A minibinder against a Hyphomicrobiales DUF2478 protein

The target was a DUF2478 domain-containing protein from Hyphomicrobiales, possibly a single domain of it. The site comprised a helix, the loop leading into it, and neighbouring strands and loops.

Target sequence: MTERIIALQGAASFVVQTRLASFARARAAEGLRVVGVLEEFGGSIATGCAGRALRDLKTERRHMIGQDLGKGSLACHLDASAVAEACQDVLNAIEAGPDVVVLAKFGKLESARSGLIDAFAAAAARNLPVVTSVAPVFAETWQRYSAPLARFVQPTDAALETWWRALTEERGPARRFYSVG

Starting 68-residue binder: GKRRIRIRVELEPGIVIEREVEVDVDDRNDYKNHYVVIRHNGKDYLVIIGYDPSTGRYESKAILLKKQ

This is the structural model for those sequences.
Amino acid sequence: MTERIIALQGAASFVVQTRLASFARARAAEGLRVVGVLEEFGGSIATGCAGRALRDLKTERRHMIGQDLGKGSLACHLDASAVAEACQDVLNAIEAGPDVVVLAKFGKLESARSGLIDAFAAAAARNLPVVTSVAPVFAETWQRYSAPLARFVQPTDAALETWWRALTEERGPARRFYSVG
Amino acid sequence: GKRRIRIRVELEPGIVIEREVEVDVDDRNDYKNHYVVIRHNGKDYLVIIGYDPSTGRYESKAILLKKQ
């Protein structure tokens, strides 16, 4: 009944990542093992792209994923190898059997079956709860990728807590029927 | 289009300012991160601004910039 995978949509990315961070902190305060990555912004005068990082929720390692190729945000390039390194850290953490996985976003790299895609697949295969975000431009691609396992949720603390409560009351990290693939 | 918004941001612990800033918004549900540089007391801060539709307000965060 309650989907084990949700995607936040409908606010600025900075706000969405703030909500994901709050959710992760709340679960950690409850003693749950939270793994994954959050996107962070800022940290350089070349605004936007160059200041972007993925921070691992277990190890706290930061992977600088933005590359400023000269024209600030207009020349923004994502460092695919840095994202792949972040993904490997998450894969290692998922293998240890966490309670919930938080993945910063499903975006351009994931739409092309790279970036964090292996972490999404690993979490789904283990029937783990997943919280992520999806910008509107990638919503259709996400739905094709994730259906019928996921739904969109408003990017608010209240919506996240309502989902989490419903999920845990119906079943804990209980066995889900194994999907094909 | 350009929109003027009023932000309240803590630049450093105990240093809170209010500023009217201009952001470029393409629709009513502003989904973009906006970045502005604010100078205060000789220091430059990168201010990240994002709209939160659940409150109807813009949230902001400041990061002190280092000079070369």

All structures and binding outcomes here were computed, not measured.

In the starting model, binder Asn33, Ile48 and Lys61 gathered around target Phe14, while binder Asp52 and Glu59 formed salt bridges with target Arg19. Each mutant was made from, and compared with, the best design so far, the incumbent.

With Glu59→Ile in place, the binder appeared to outbind the starting design in the prediction. This strand position gave up its salt bridge to target Arg19 and instead packed against target Phe14, Val15 and Thr18. Covering that largely nonpolar helix face was probably worth more than the ion pair, particularly with Asp52 still serving the arginine. This mutant became the incumbent.

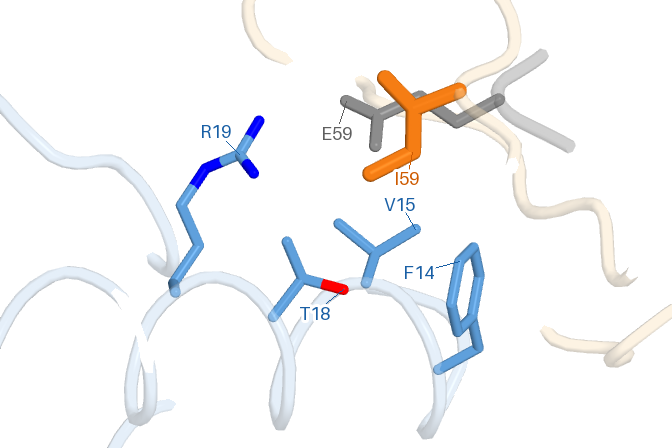
Glu59→Ile, with the old side chain in gray, the new one in orange, and target Phe14, Val15, Thr18 and Arg19 in blue. Throughout, dashed lines are the polar contacts of just the one model drawn; some don't hold up in repeat predictions, and the text doesn't count them.

When Ile48→Met and Gly50→Phe were applied, predicted binding weakened sharply, and no reliable complex emerged. Ile48 had packed against target Phe14 and Phe41, while Gly50 only grazed target Ala12, Phe14 and Val15. A phenyl ring may not have fitted there, though the flexible methionine could share the blame.

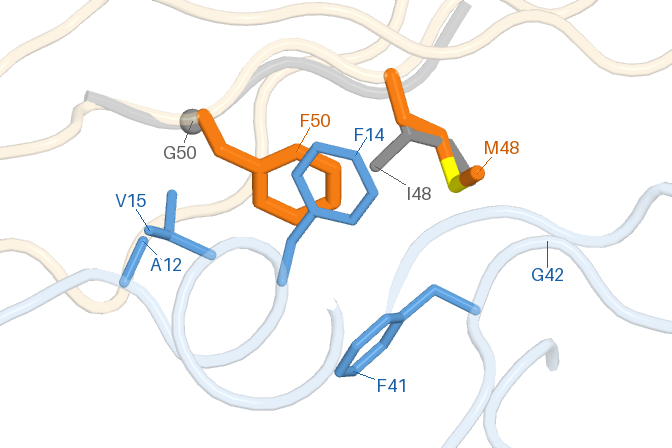
Ile48→Met and Gly50→Phe laid onto the earlier pose, with target Ala12, Phe14, Val15, Phe41 and Gly42.

Carrying Tyr31→Trp, Ile48→Val and Lys66→Glu, the binder was predicted to be little different from the incumbent. Trp31 kept the loop's packing on target Gly10 and Ala11, adding a hydrogen bond to the Gly10 backbone and contact with Pro136. The shorter Val48 held target Phe14 but lost Phe41, and position 66 remained peripheral. Binder Tyr35 and Leu46 also lost packing around target Thr47. Gains and losses may have cancelled, and the incumbent stayed.

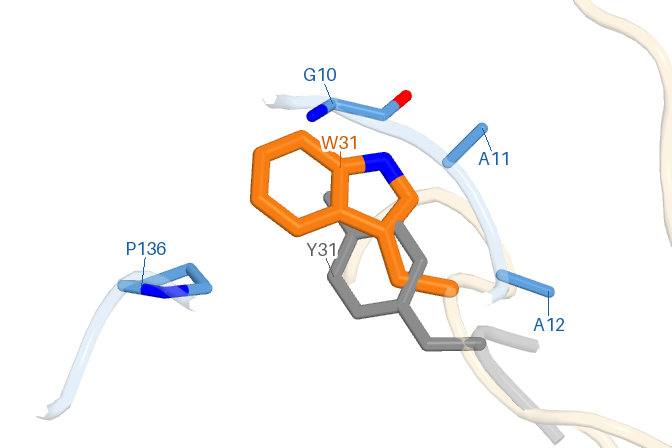
Tyr31→Trp beside target Gly10, Ala11, Ala12 and Pro136.

The Tyr35→Lys and Asp52→Arg mutations severely compromised predicted affinity, leaving no trustworthy pose. Tyr35 had lain against target Thr47 and Gly48, and Asp52 had paired with target Arg19. Losing the ring and setting one arginine against another were both plausible causes.

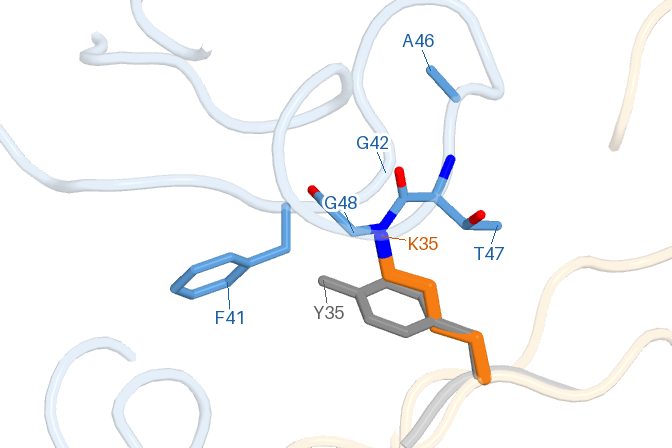
Tyr35→Lys laid onto the earlier pose, with target Phe41, Gly42, Ala46, Thr47 and Gly48.

With Ser60→Arg and Lys61→Arg in place, the binder appeared to fall far short of the incumbent, and could not be modelled confidently on the target. Lys61 had packed against target Phe14, which Ser60 scarcely reached. Arginine kept the charge at 61, but its broad tip or the added charge next door may have been unwelcome.

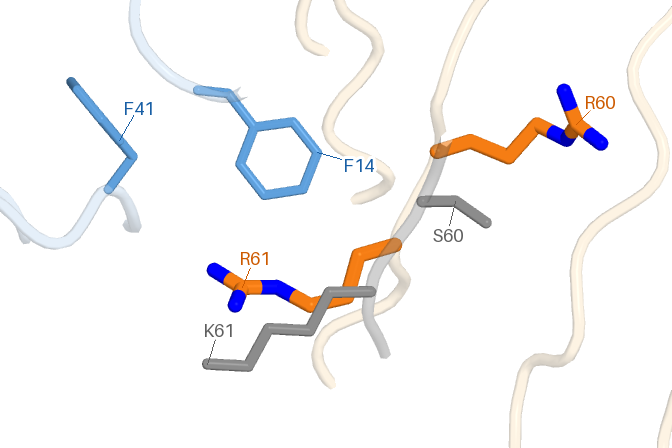
Lys61→Arg and Ser60→Arg with target Phe14 and Phe41.

When Tyr51→Pro and Ser60→Phe were applied, predicted binding collapsed, with no dependable pose. Both strand residues had only brushed the target, Tyr51 at Ala11, Ala12 and Val15, and Ser60 at Phe14. Proline lacks the amide hydrogen used in strand pairing, so I suspect damage to the binder's sheet, though the phenylalanine was not cleared.

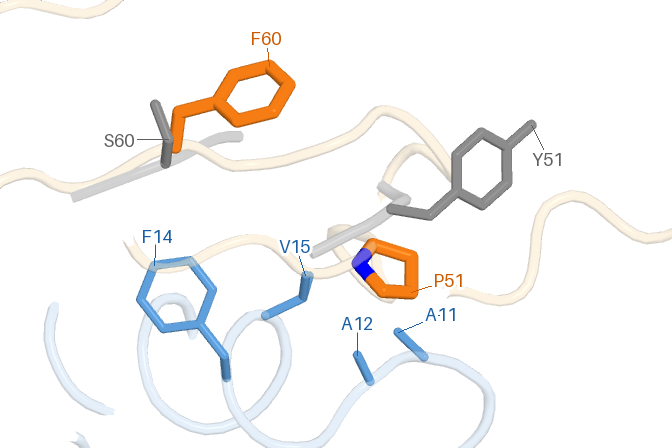
Tyr51→Pro and Ser60→Phe laid onto the earlier pose, with target Ala11, Ala12, Phe14 and Val15.

Carrying Ile49→Tyr, Asp52→Gln and Lys66→Val, the binder was probably much weaker than the incumbent, and its placement was uncertain. Glutamine removed the charge that had paired with target Arg19, while Ile49 and Lys66 had hardly met the target. The larger residue at 49 might have disturbed the fold, but the effects could not be separated.

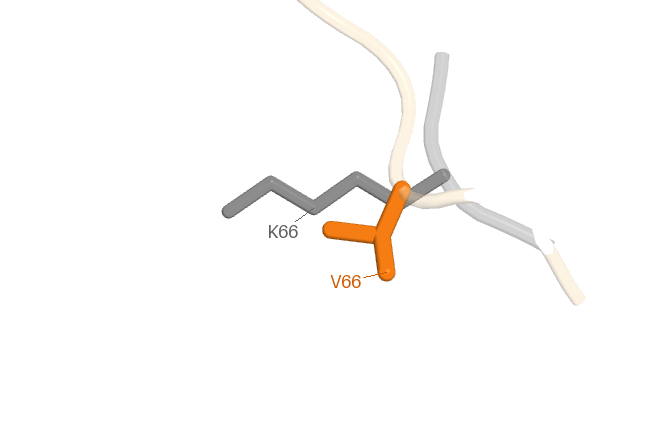
Lys66→Val laid onto the earlier pose, with no target residue close enough to draw.

The Ile48→Leu and Asp52→Glu mutations lowered predicted affinity. Leu48 still packed on target Phe14 and Phe41, and Glu52 kept the Arg19 salt bridge while adding contact with Val15. Elsewhere, binder Pro53 gained target Gly10 and Tyr35 lost target Thr47. These contacts offered no clear explanation for the decline.

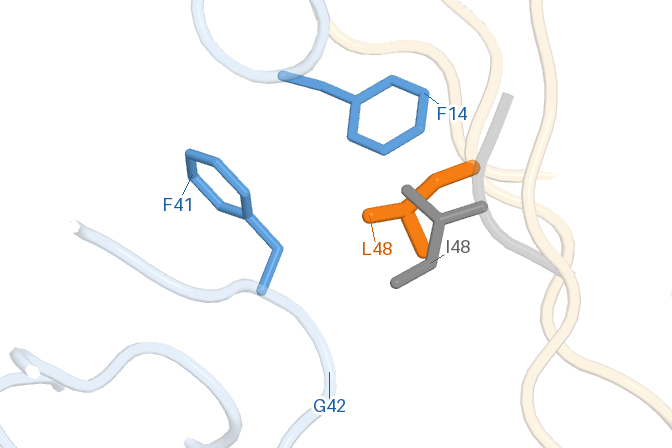
Ile48→Leu with target Phe14, Phe41 and Gly42.

With Asn29→Asp in place, the binder was predicted to underperform the incumbent. Neither residue at this loop position made a lasting contact with the target, so any effect of the added charge was presumably indirect.

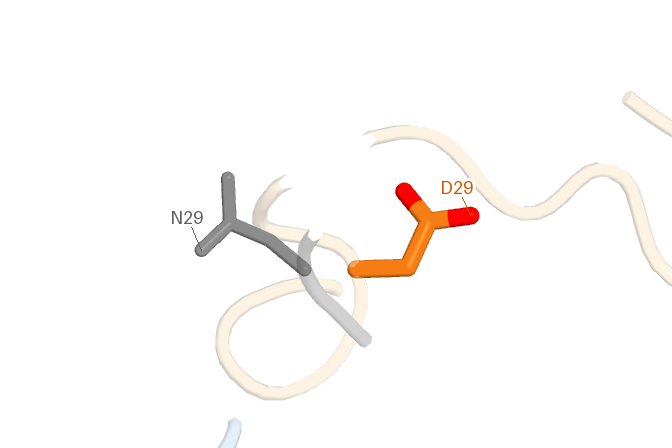
Asn29→Asp, with no target residue near enough to be shown.

When Ile48→Thr and Ile59→Val were applied, modelled binding weakened greatly. Both smaller side chains still touched target Phe14, but position 48 lost Phe41 and position 59 lost Val15 and Thr18. Tyr35 also let go of target Thr47. Since valine at 48 had been tolerated in another combination, threonine's polarity or the shorter reach at 59 seemed the likelier culprits.

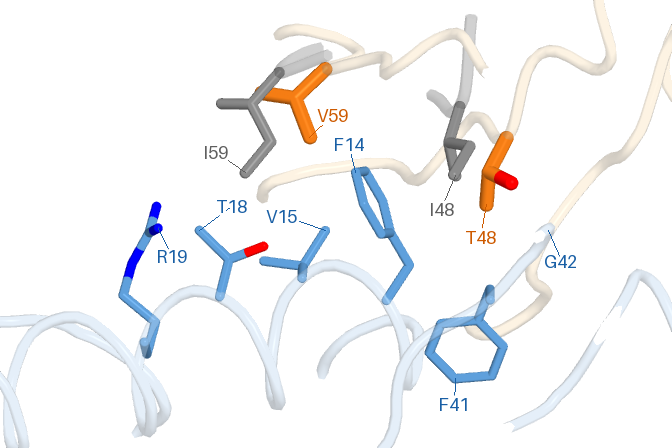
Ile59→Val and Ile48→Thr with target Phe14, Val15, Thr18, Arg19, Phe41 and Gly42.

Carrying Tyr35→Thr, Leu46→Asp and Ser60→His, the binder was expected to be far weaker, and no convincing complex formed. Tyr35 and Leu46 had both packed on target Thr47, whereas Ser60 was marginal. Trading those large side chains for small polar ones probably stripped this flank of its packing.

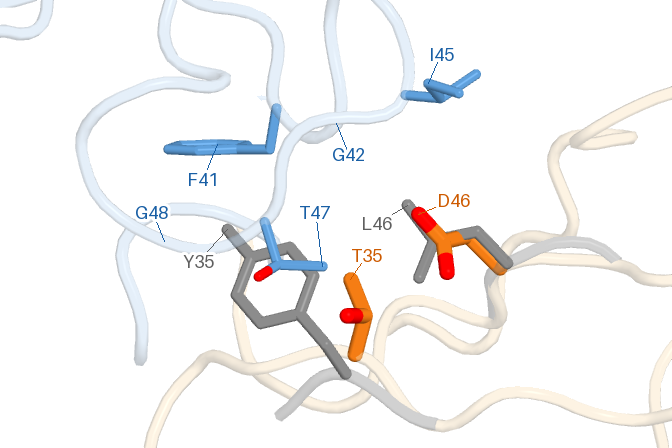
Tyr35→Thr and Leu46→Asp laid onto the earlier pose, with target Phe41, Gly42, Ile45, Thr47 and Gly48.

The Asn33→Glu and Tyr35→Thr mutations cut predicted affinity heavily. Glu33 packed on target Ala12 and Phe14 and kept the hydrogen bond to the Phe14 backbone, but lost the one to Ser13. Thr35 made no consistent contact, and binder Leu46, Ile59 and Leu65 lost target Thr47, Thr18 and Ile45, respectively. Every mutant lacking Tyr35 had fared badly, suggesting that the ring mattered, although it was never replaced alone.

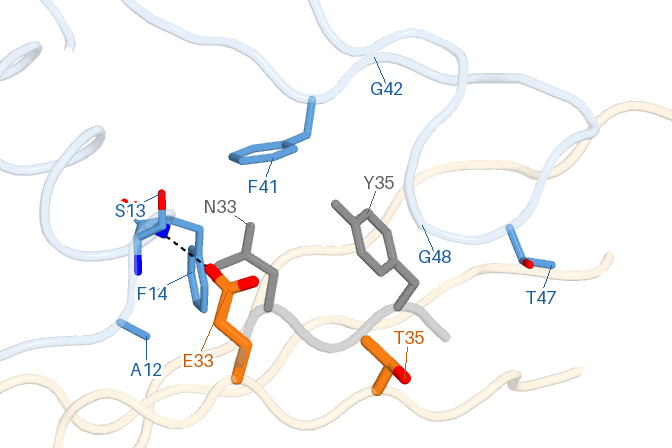
Asn33→Glu and Tyr35→Thr with target Ala12, Ser13, Phe14, Phe41, Gly42, Thr47 and Gly48.

With Ile48→Pro in place, the binder appeared much poorer than the incumbent, with no credible pose predicted. Proline probably both distorted the strand and removed the side chain spanning target Phe14 and Phe41.

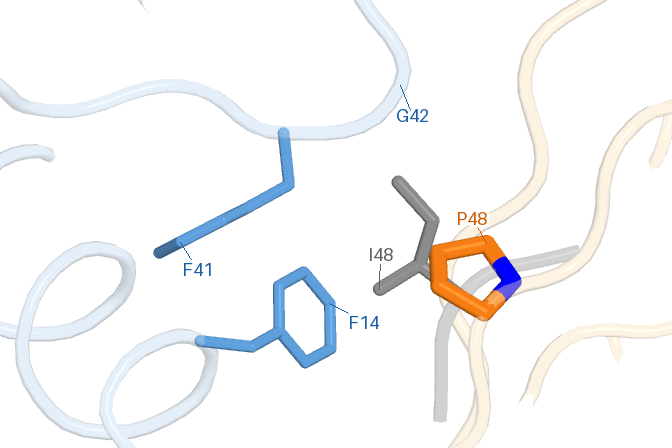
Ile48→Pro laid onto the earlier pose, with target Phe14, Phe41 and Gly42.

When Ile59→Leu was applied, predicted binding dropped steeply. Leucine kept target Phe14 and Val15 but missed Thr18. Binder Tyr31 gained packing on target Ser13 and Ala135 and a backbone hydrogen bond to Ser13, while Tyr35 lost target Thr47 and Leu65 lost target Ile45. Hydrophobicity alone was apparently insufficient: isoleucine's combination of reach and β-branching may have seated this strand better than either leucine or valine.

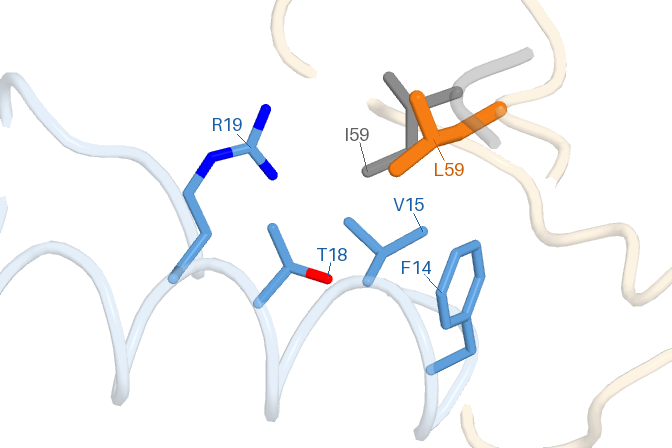
Ile59→Leu with target Phe14, Val15, Thr18 and Arg19.

Carrying Asp52→Asn and Leu65→Trp, the binder was probably stronger than the incumbent. Asn52 gave up the salt bridge with target Arg19, but packed on Ala11 and Val15 and hydrogen-bonded to the Pro155 backbone. Trp65 packed on target Ile45 as leucine had, and binder Tyr51 gained a backbone-to-backbone hydrogen bond with target Ala12. The salt bridge therefore looked dispensable in this setting, though neither mutation could be credited alone. Both were carried forward.

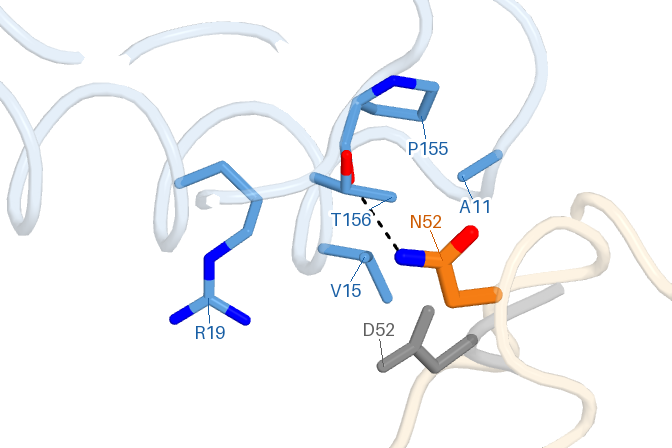
Asp52→Asn with target Ala11, Val15, Arg19, Pro155 and Thr156.

The Asn33→Asp, Gly50→Ala and Asn52→Asp mutations boosted predicted affinity, and the pose shifted. Asp33 lost the hydrogen bonds to target Ser13 but packed against it, kept its hold on Phe14, and formed a salt bridge with target Arg52. Binder Ala50 now packed on Phe14, where a methyl group seemed to fit. Binder Asp52 traded the Ala11 and Pro155 contacts for its old salt bridge with Arg19. Elsewhere, Leu46 gained target Phe41 and Ala50, and Ser54 hydrogen-bonded to Arg19, while Tyr51 lost its bond to target Ala12 and Ile59 lost Thr18. Pairing both arginines while packing more closely around the phenylalanines plausibly explained the gain, and all three mutations were kept together.

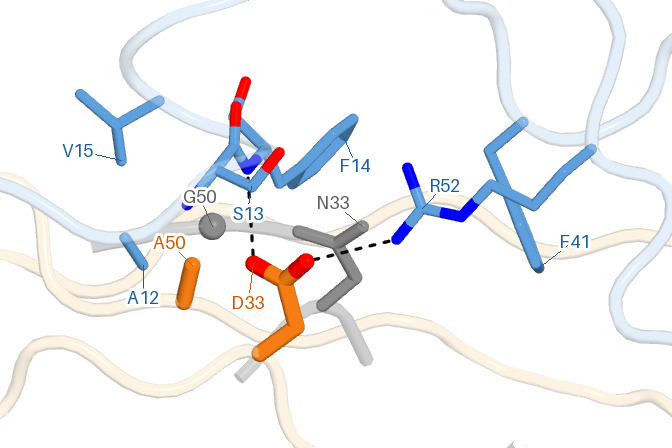
Asn33→Asp and Gly50→Ala with target Ala12, Ser13, Phe14, Val15, Phe41 and Arg52.

That mutant was the best overall, predicted to bind far better than the start through a confidently modelled interface. Its net mutations were Asn33→Asp, Gly50→Ala, Glu59→Ile and Leu65→Trp.

Final sequence: GKRRIRIRVELEPGIVIEREVEVDVDDRNDYKDHYVVIRHNGKDYLVIIAYDPSTGRYISKAILWKKQ

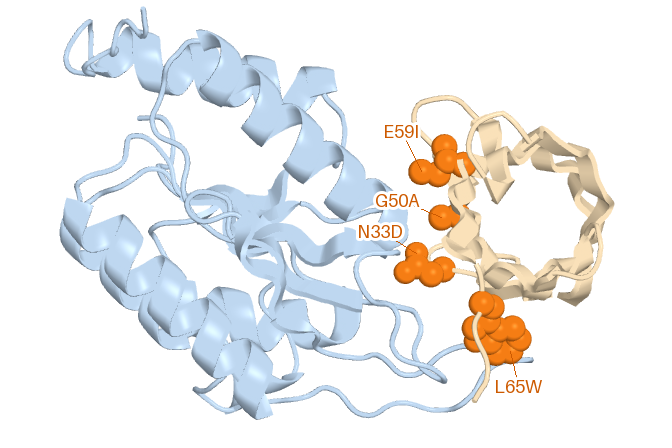
The whole final complex, with the target in pale blue, the binder in pale orange, and side chains differing from the start as orange spheres.

The predictions favored a nonpolar sheet face built around target Phe14 and Phe41. On the binder, that meant isoleucine at 59 against Phe14 and Val15, a branched hydrophobe at 48, preferably isoleucine, and a small residue at 50. Tyr35, Leu46, Lys61 and Ile63 surrounded Phe41, with Tyr35 also hydrogen-bonding to target Arg52, while Tyr31 and Pro53 covered the target's Gly10–Ala11 loop. Short polar side chains suited the rim: aspartate at binder 33 facing target Arg52, and aspartate or asparagine at binder 52 near target Val15 and Arg19. Trp65 travelled with a gain, but was not among the final contacts.

The predictions disfavored proline in the contacting strands, leucine at 59 and aspartate at 29. From combined mutations, and so less certainly, they also argued against bulk at 50 or 60, longer side chains at 33 or 52, polar residues at 46 or 48, arginine at 61, and loss of the ring at 35.